Substitutions in a minibinder against a 2'-5' RNA ligase family protein

The starting design was a 72-residue minibinder that laid two helices against a 2'-5' RNA ligase family protein from Alphaproteobacteria. Its structures and all binding outcomes here came from computation, not experiment.

Target sequence: MSSAESALVVLVPDAEPLVDSFRQKYDPSAAEGIPAHITILYPFLSPDRIDTAVLGFLRQCFARVAPFRFSLAKTERLAAEVLYLAPDPAEPFRELTLAVWNRYPQTPPYGGKHTNIVPHLTVAQLADERELDRVAEEFAKASPEKLPIHAAATEVALMDNKSGRWQVRASLGLGGSIENL

Starting binder: GPDLDFEDEEAADKYLSNVRKIVIKSGAIEIAVNAIEYYLEEAIEEGASEEMLEVIRKHLELAREELAEANA

Predicted structure:
């Protein structure tokens, strides 16, 4: 069976001017084809199991959630390995994760390997904590003139890597008018 | 989804504990009950041992108790 995977993400193009050069060097997901993003649910269903019924559910599920604005202002660490920008508010991202997981109980966030849901936009992922400290200092020097980043979540992208690279398979709009943001 | 190995009790215990902890922190205890019920149904269909089913049922009982406490 293919080892291909799928993911639900919010793409954040407004973050690219600050984070792209860091992610290209220090985030393996960038080399694999994923732009700057906040993960909603990974791994999601196998790409082969995503049929029109699954897509229909996702469209309806996300259409019930209003688009929302968020900011990226704070740099934080997840475990000793990940440097990230924390979205504020974080709770709407968690709500999206829980809505999908509730319908597809076989898709716990990160395969059930963690004890909480921490929405985040990865800047760097390094196993060596001293190297991550160095990157964090570099990022701290690059970021003051570019933070806060203001963005809106208006859709969730379904991505898969069936082709060997991560590519968008569907874009799934949040419901309601952006005017209310 | 996660690899399901219904012969490895330590892996099952860790997975189910993580499921409960995620939803306690998020305030969504109903999702834990749903996820553990799914896991139990899969384990039964795969012919898991009675020892494994007891591990899963303990986590389900804990999740249901936590849900009842949240609704009190």
């Amino acid at each position: 069976m293919s080892s291909a995977e799928s993911a639900l993400v919010v793409l954040v193009p407004d973050a690219e001017p600050l984070v792209d050069s860091f992610r290209q060097k220090y985030d393996p997901s960038a080399a694999e084809g994923i732009p700057a993003h906040i993960t909603i649910l990974y791994p999601f269903l196998s790409p082969d199991r995503i049929d029109t019924a699954v897509l229909g559910f996702l469209r309806q599920c996300f259409a019930r959630v209003a688009p929302f604005r968020f900011s990226l202002a704070k740099t934080e660490r997840l475990a000793a390995e990940v440097l990230y920008l924390a979205p504020d508010p974080a709770e709407p991202f968690r709500e999206l994760t829980l809505a999908v997981w509730n319908r597809y109980p076989q898709t716990p966030p990160y395969g059930g390997k963690h004890t909480n849901i921490v929405p985040h936009l990865t800047v760097a992922q390094l196993a060596d904590e001293r190297e991550l400290d160095r990157v964090a200092e570099e990022f701290a020097k690059a970021s003051p003139e570019k933070l806060p980043i203001h963005a809106a979540a208006t859709e969730v992208a379904l991505m898969d890597n069936k082709s060997g690279r991560w590519q968008v398979r569907a874009s799934l709009g949040l419901g309601g008018s952006i005017e209310n943001l | 989804g996660p690899d399901l190995d219904f012969e490895d009790e330590e892996a099952a215990d860790k997975y189910l504990s993580n499921v409960r902890k995620i939803v306690i922190k998020s305030g969504a205890i109903e999702i834990a009950v749903n996820a553990i019920e799914y896991y139990l149904e899969e384990a039964i269909e795969e012919g898991a041992s009675e020892e494994m089913l007891e591990v899963i049922r303990k986590h389900l009982e804990l999740a249901r108790e936590e849900l009842a406490e949240a609704n009190a």

On binder helix 1, Y15, N18, K21 and K25 lined the target loop spanning P108 to N116, while V19, I22 and V23 met target W101. On helix 2, I31 lay against target L98, W101 and N102, N34 hydrogen-bonded to N102, and Y38 rested on P105 and Q106. Each step was made on, and compared with, the best design so far, the incumbent. Substitutions always refer to the binder.

1. As far as binding the target went, Y15->S, K25->Y and A28->Y were predicted to be detrimental. The original residues had touched target P108 and G112, N116, and L98, respectively. The variant could not be placed with confidence, so there were no new contacts to explain the loss.

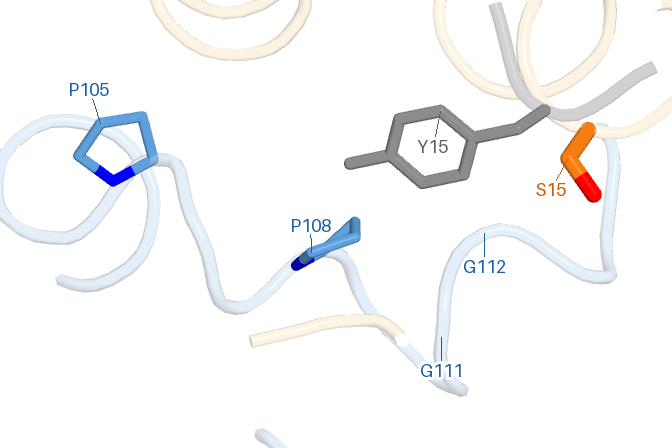
Y15->S near target P108 and G112, with the old side chain gray, the new one orange and target residues blue. Each close-up shows one of several predicted models, with close polar atoms joined by dashes; the description keeps to bonds found in a majority of the models.

2. On this prediction, I22->M with V23->A would make binding much stronger. M22 kept isoleucine's packing on target W101, H114, T115 and I117 and added P109, Y110 and N116, though the backbone hydrogen bond to T115 disappeared. A23 still touched W101. A flexible, unbranched methionine plausibly reached further between tryptophan and loop, perhaps helped by a smaller neighbor. The pair became the incumbent.

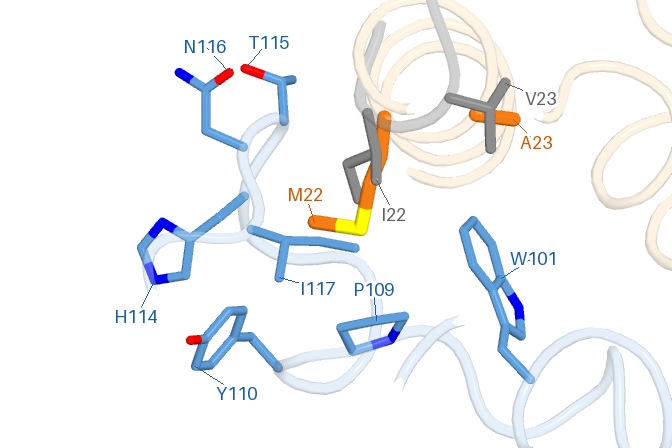
I22->M and V23->A with target W101, P109, Y110 and H114 to I117.

3. The model suggested that K25->E with A35->P left affinity far lower than before. E25 lost lysine's hydrogen bond to target T115 and packed on N116 instead. P35 added W101 to alanine's contact with P105, but binder Y39 lost its hydrogen bond to the target's Q106 backbone. Proline lacks a backbone NH and may have distorted helix 2.

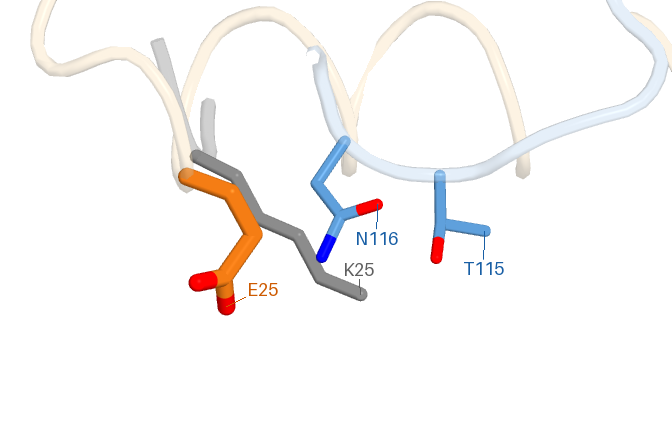
K25->E beside target T115 and N116.

4. Predicted engagement of the target by the K25->Q, N34->L variant persisted about unchanged. Q25 only grazed target T115 and N116, while L34 sat on P105 as asparagine had. The hydrogen bonds from binder positions 25 and 39 were both gone, suggesting that neither was indispensable. The incumbent stayed.

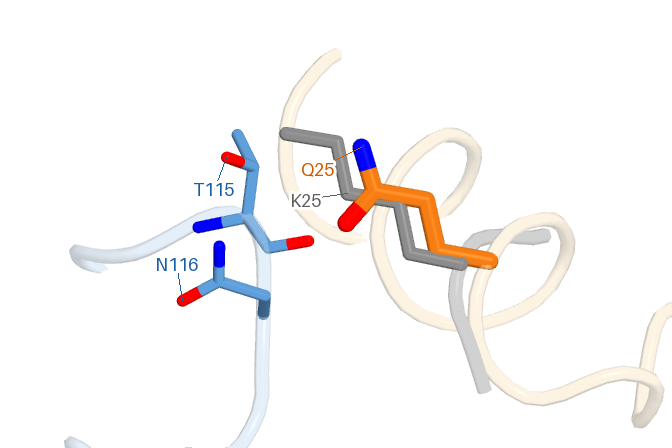
K25->Q beside target T115 and N116.

5. Variant K21->N, I31->A, N34->L, assessed against the target, showed a large loss in predicted affinity. All kept their partners: target T115 for N21, W101 and N102 for A31, and P105 for L34. Since L34 had been tolerated in step 4, suspicion fell on the other two. Alanine probably covered W101 less well than isoleucine.

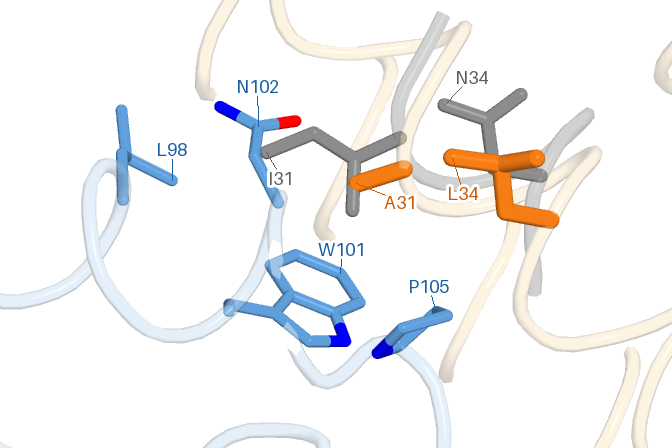
I31->A and N34->L with target L98, W101, N102 and P105.

6. The A28->F, A35->V variant was predicted to bind much less strongly than the incumbent. F28 packed on target L98 and N102, where alanine had only brushed L98, and V35 touched W101 as well as P105. Binder M22, however, lost H114 and N116. The added bulk may have eased helix 1 away from the target loop.

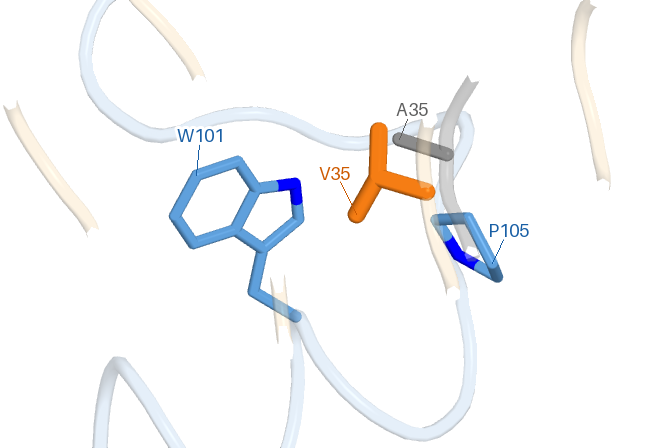
A35->V beside target W101 and P105.

7. For binding the target, S26->W, A28->K and I31->G were computed to be highly detrimental. Binder S26 and A28 had been near target L98, and I31 on W101 and N102. No reliable pose emerged. Glycine removes the side chain and tends to destabilize helices, but crowding by tryptophan was also possible.

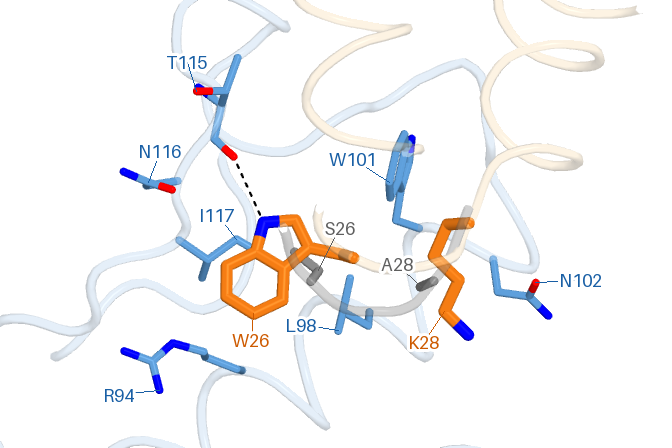
S26->W and A28->K with target residues including R94, L98, W101 and N102.

8. By this prediction, A23->L, K25->E and I31->G would make binding much weaker. The model found no trustworthy placement. These edits changed the side chains at 23 and 31, both against target W101, and replaced the lysine that bonded to T115, so no single cause could be picked out.

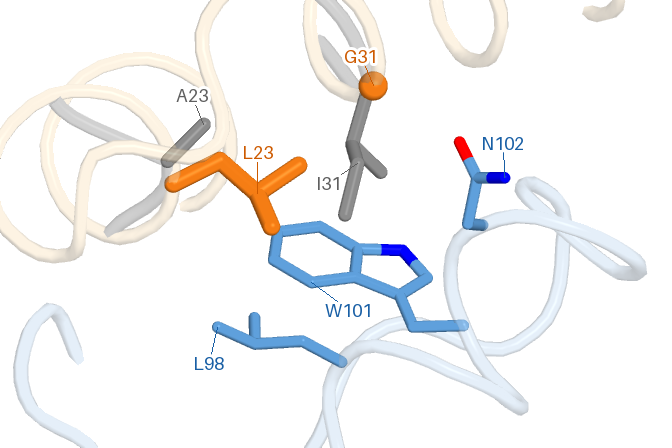
I31->G and A23->L, laid onto the earlier design's pose, near target L98, W101 and N102.

9. The model suggested that Y15->F with A35->Y left affinity far below the incumbent's. F15 kept the contact with target G112, and Y35 spread from P105 onto Q106 and P108. Meanwhile binder V19 lost P108, A23 lost W101 and Y39 lost its Q106 hydrogen bond. The large ring at 35 may have displaced its neighbors.

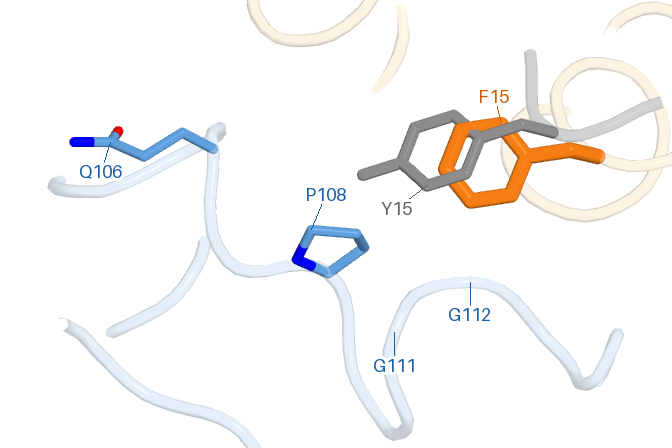
Y15->F near target Q106, P108, G111 and G112.

10. Modelled engagement of the target by the N18->L, N34->H variant waned sharply. N18 had hydrogen-bonded to the target's G112 backbone and packed on T115; leucine, whose side chain cannot form that bond, only skimmed them. H34 exchanged P105 packing for a hydrogen bond to N102, and binder M22 lost H114. Losing the polar anchor at 18 was a plausible cause.

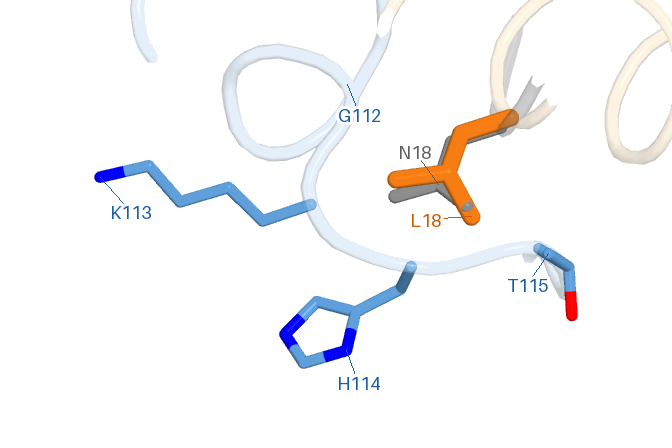
N18->L beside target G112 to T115.

11. Variant Y15->S, A35->L came out with a large loss in predicted affinity. S15 hardly reached target G112, while L35 extended from P105 to Q106 and P108. As in step 9, binder V19 lost P108 and A23 lost W101, which again pointed toward crowding at position 35.

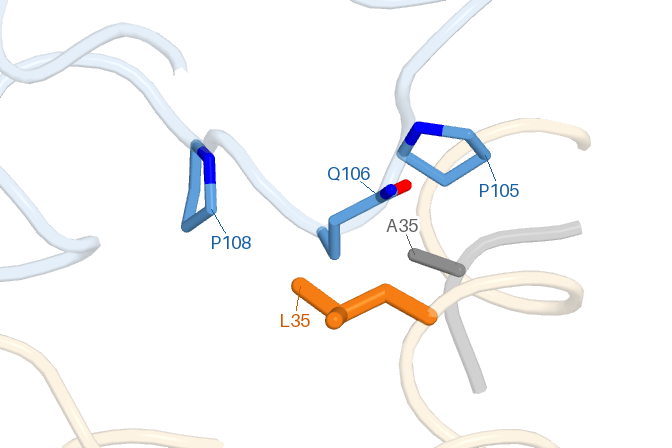
A35->L against target P105, Q106 and P108.

12. The D3->L, I31->L variant was expected to bind far less strongly than the incumbent. Position 3, in a binder loop, had no lasting target contact either way. L31 still met target W101 and N102, but binder A23 lost W101 and N34 lost P105. Isoleucine's particular shape seemed to matter, beyond its being hydrophobic.

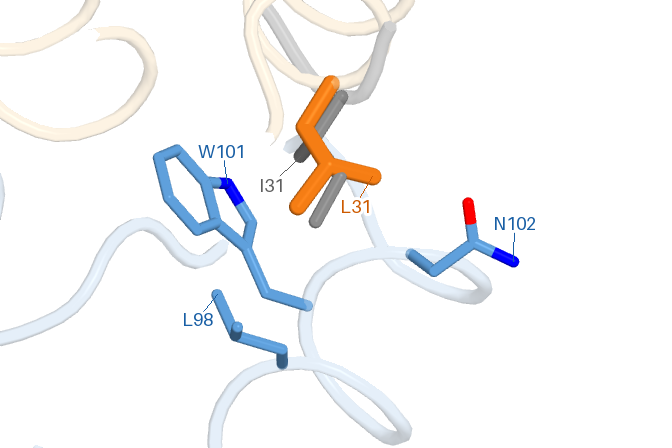
I31->L beside target L98, W101 and N102.

13. As far as binding went, Y15->T with I31->E was predicted to be very detrimental. T15 still touched target G112, and E31 still touched W101 and N102, but the pose shifted. Binder M22 lost H114 and N116, and A23 lost W101. A carboxylate probably suited the tryptophan surface poorly.

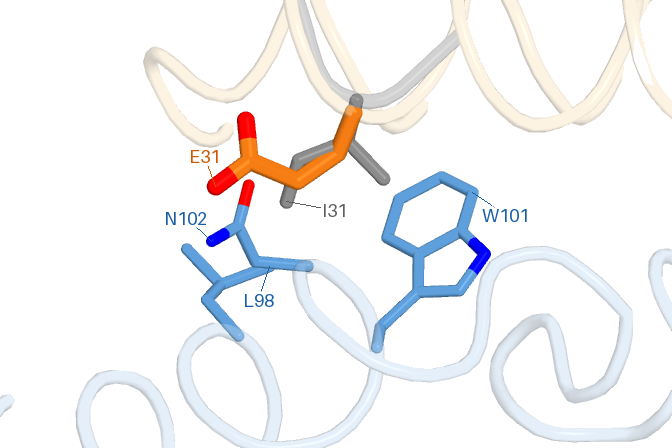
I31->E beside target L98, W101 and N102.

14. On this prediction, D3->G with K25->N would make binding stronger. Position 3 still made no steady contact. Where lysine had bonded to and packed on target T115, N25 hydrogen-bonded to the T115 backbone and to N116, also packing on the latter. The short amide appeared to fit this loop better than the longer glutamine of step 4. Both substitutions entered the incumbent.

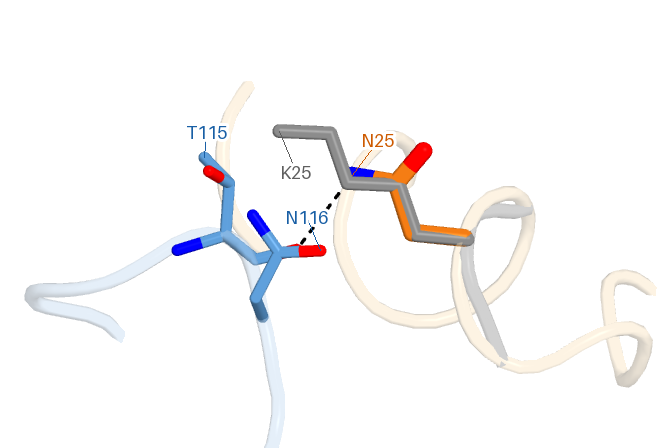
K25->N beside target T115 and N116.

15. The model suggested that F6->L, Y15->T and V19->I left affinity higher than before. Position 6 had no stable target contact before or after. T15 only brushed target G111 and G112, I19 kept valine's contact with P108, and binder N18 gained a hydrogen bond to the K113 backbone. A smaller 15 and larger 19 may have seated the helix better. All were carried forward, and the tolerance of T15 pointed to I31->E as the likelier problem in step 13.

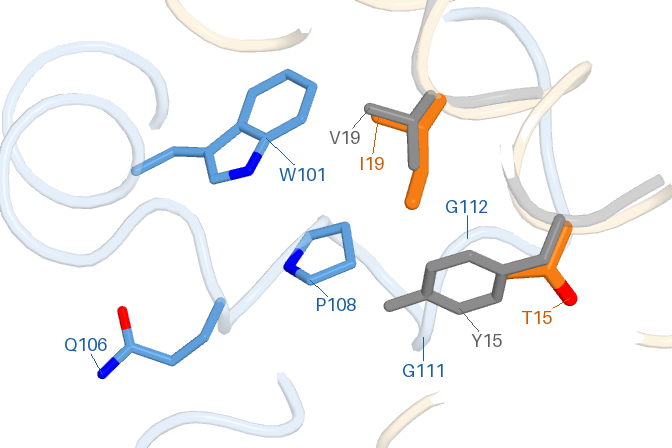
V19->I and Y15->T near target W101, P108, G111 and G112.

16. Predicted engagement by the M22->R, A23->I variant waned steeply, with no dependable pose. M22 had nestled among target W101, P109 and H114 to I117, while A23 just touched W101. Burying a charge there would probably be costly, and isoleucine restored bulk next door.

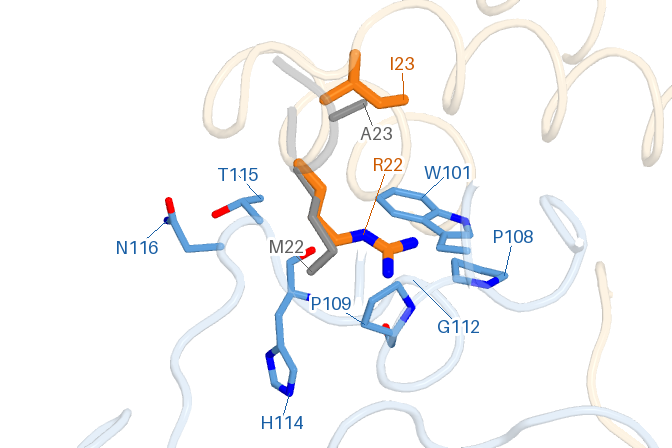
M22->R and A23->I, laid onto the earlier design's pose, near target W101, P109, H114 and T115.

17. Variant N25->Y, A35->P showed a large loss in computed affinity. Y25 packed on target T115 but lost asparagine's hydrogen bonds to T115 and N116. P35 stayed on P105, and binder Y39 lost its Q106 bond, as in step 3. Lost polar pairing and a strained helix could both have contributed.

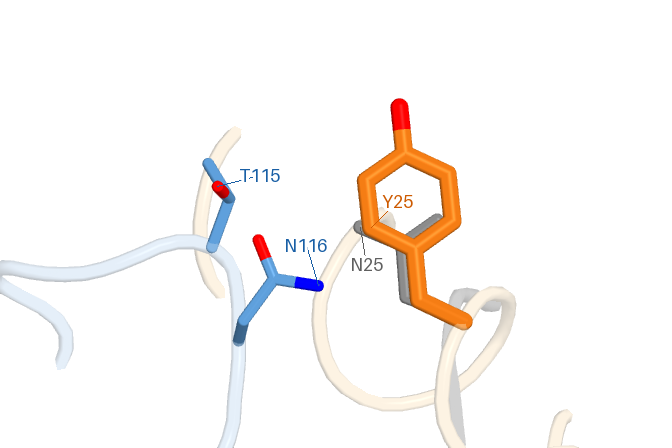
N25->Y beside target T115 and N116.

The best design overall was the incumbent from step 15, carrying D3->G, F6->L, Y15->T, V19->I, I22->M, V23->A and K25->N. It had a confidently modelled interface and was predicted to bind far better than the start.

Final binder: GPGLDLEDEEAADKTLSNIRKMAINSGAIEIAVNAIEYYLEEAIEEGASEEMLEVIRKHLELAREELAEANA

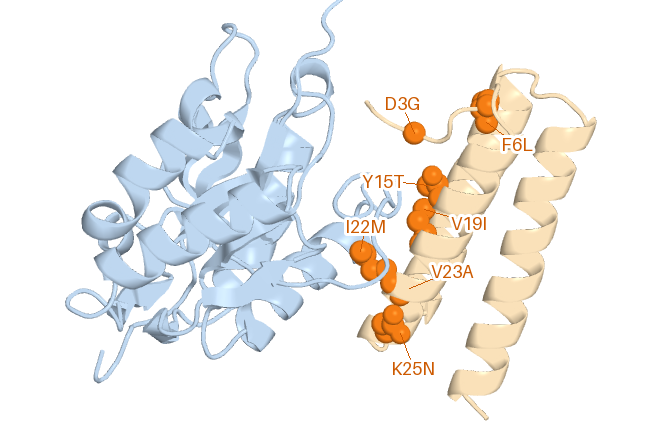
The final complex, with the target pale blue, the binder pale orange and side chains that differ from the start as orange spheres.

The predictions favored a hydrophobic center around target W101: a long, flexible methionine at binder position 22, alanine beside it at 23, and isoleucine at 31. Along the target loop they favored short amides, with binder N18 bonding to the G112 and K113 backbone and N25 to T115 and N116, plus I19 on P108 and K21 on T115. On helix 2, small A35 sat against target P105, with Y38 and Y39 at Q106. Position 15 did not need an aromatic ring, and 34 tolerated leucine.

The predictions argued against charge at 22 or 31, any tested replacement of I31, larger residues or proline at 35, large side chains at 26 and 28, and leucine at 18. Because substitutions always came in groups, these preferences remain inferences, best supported at 31 and 35, where varied replacements repeatedly accompanied large predicted losses.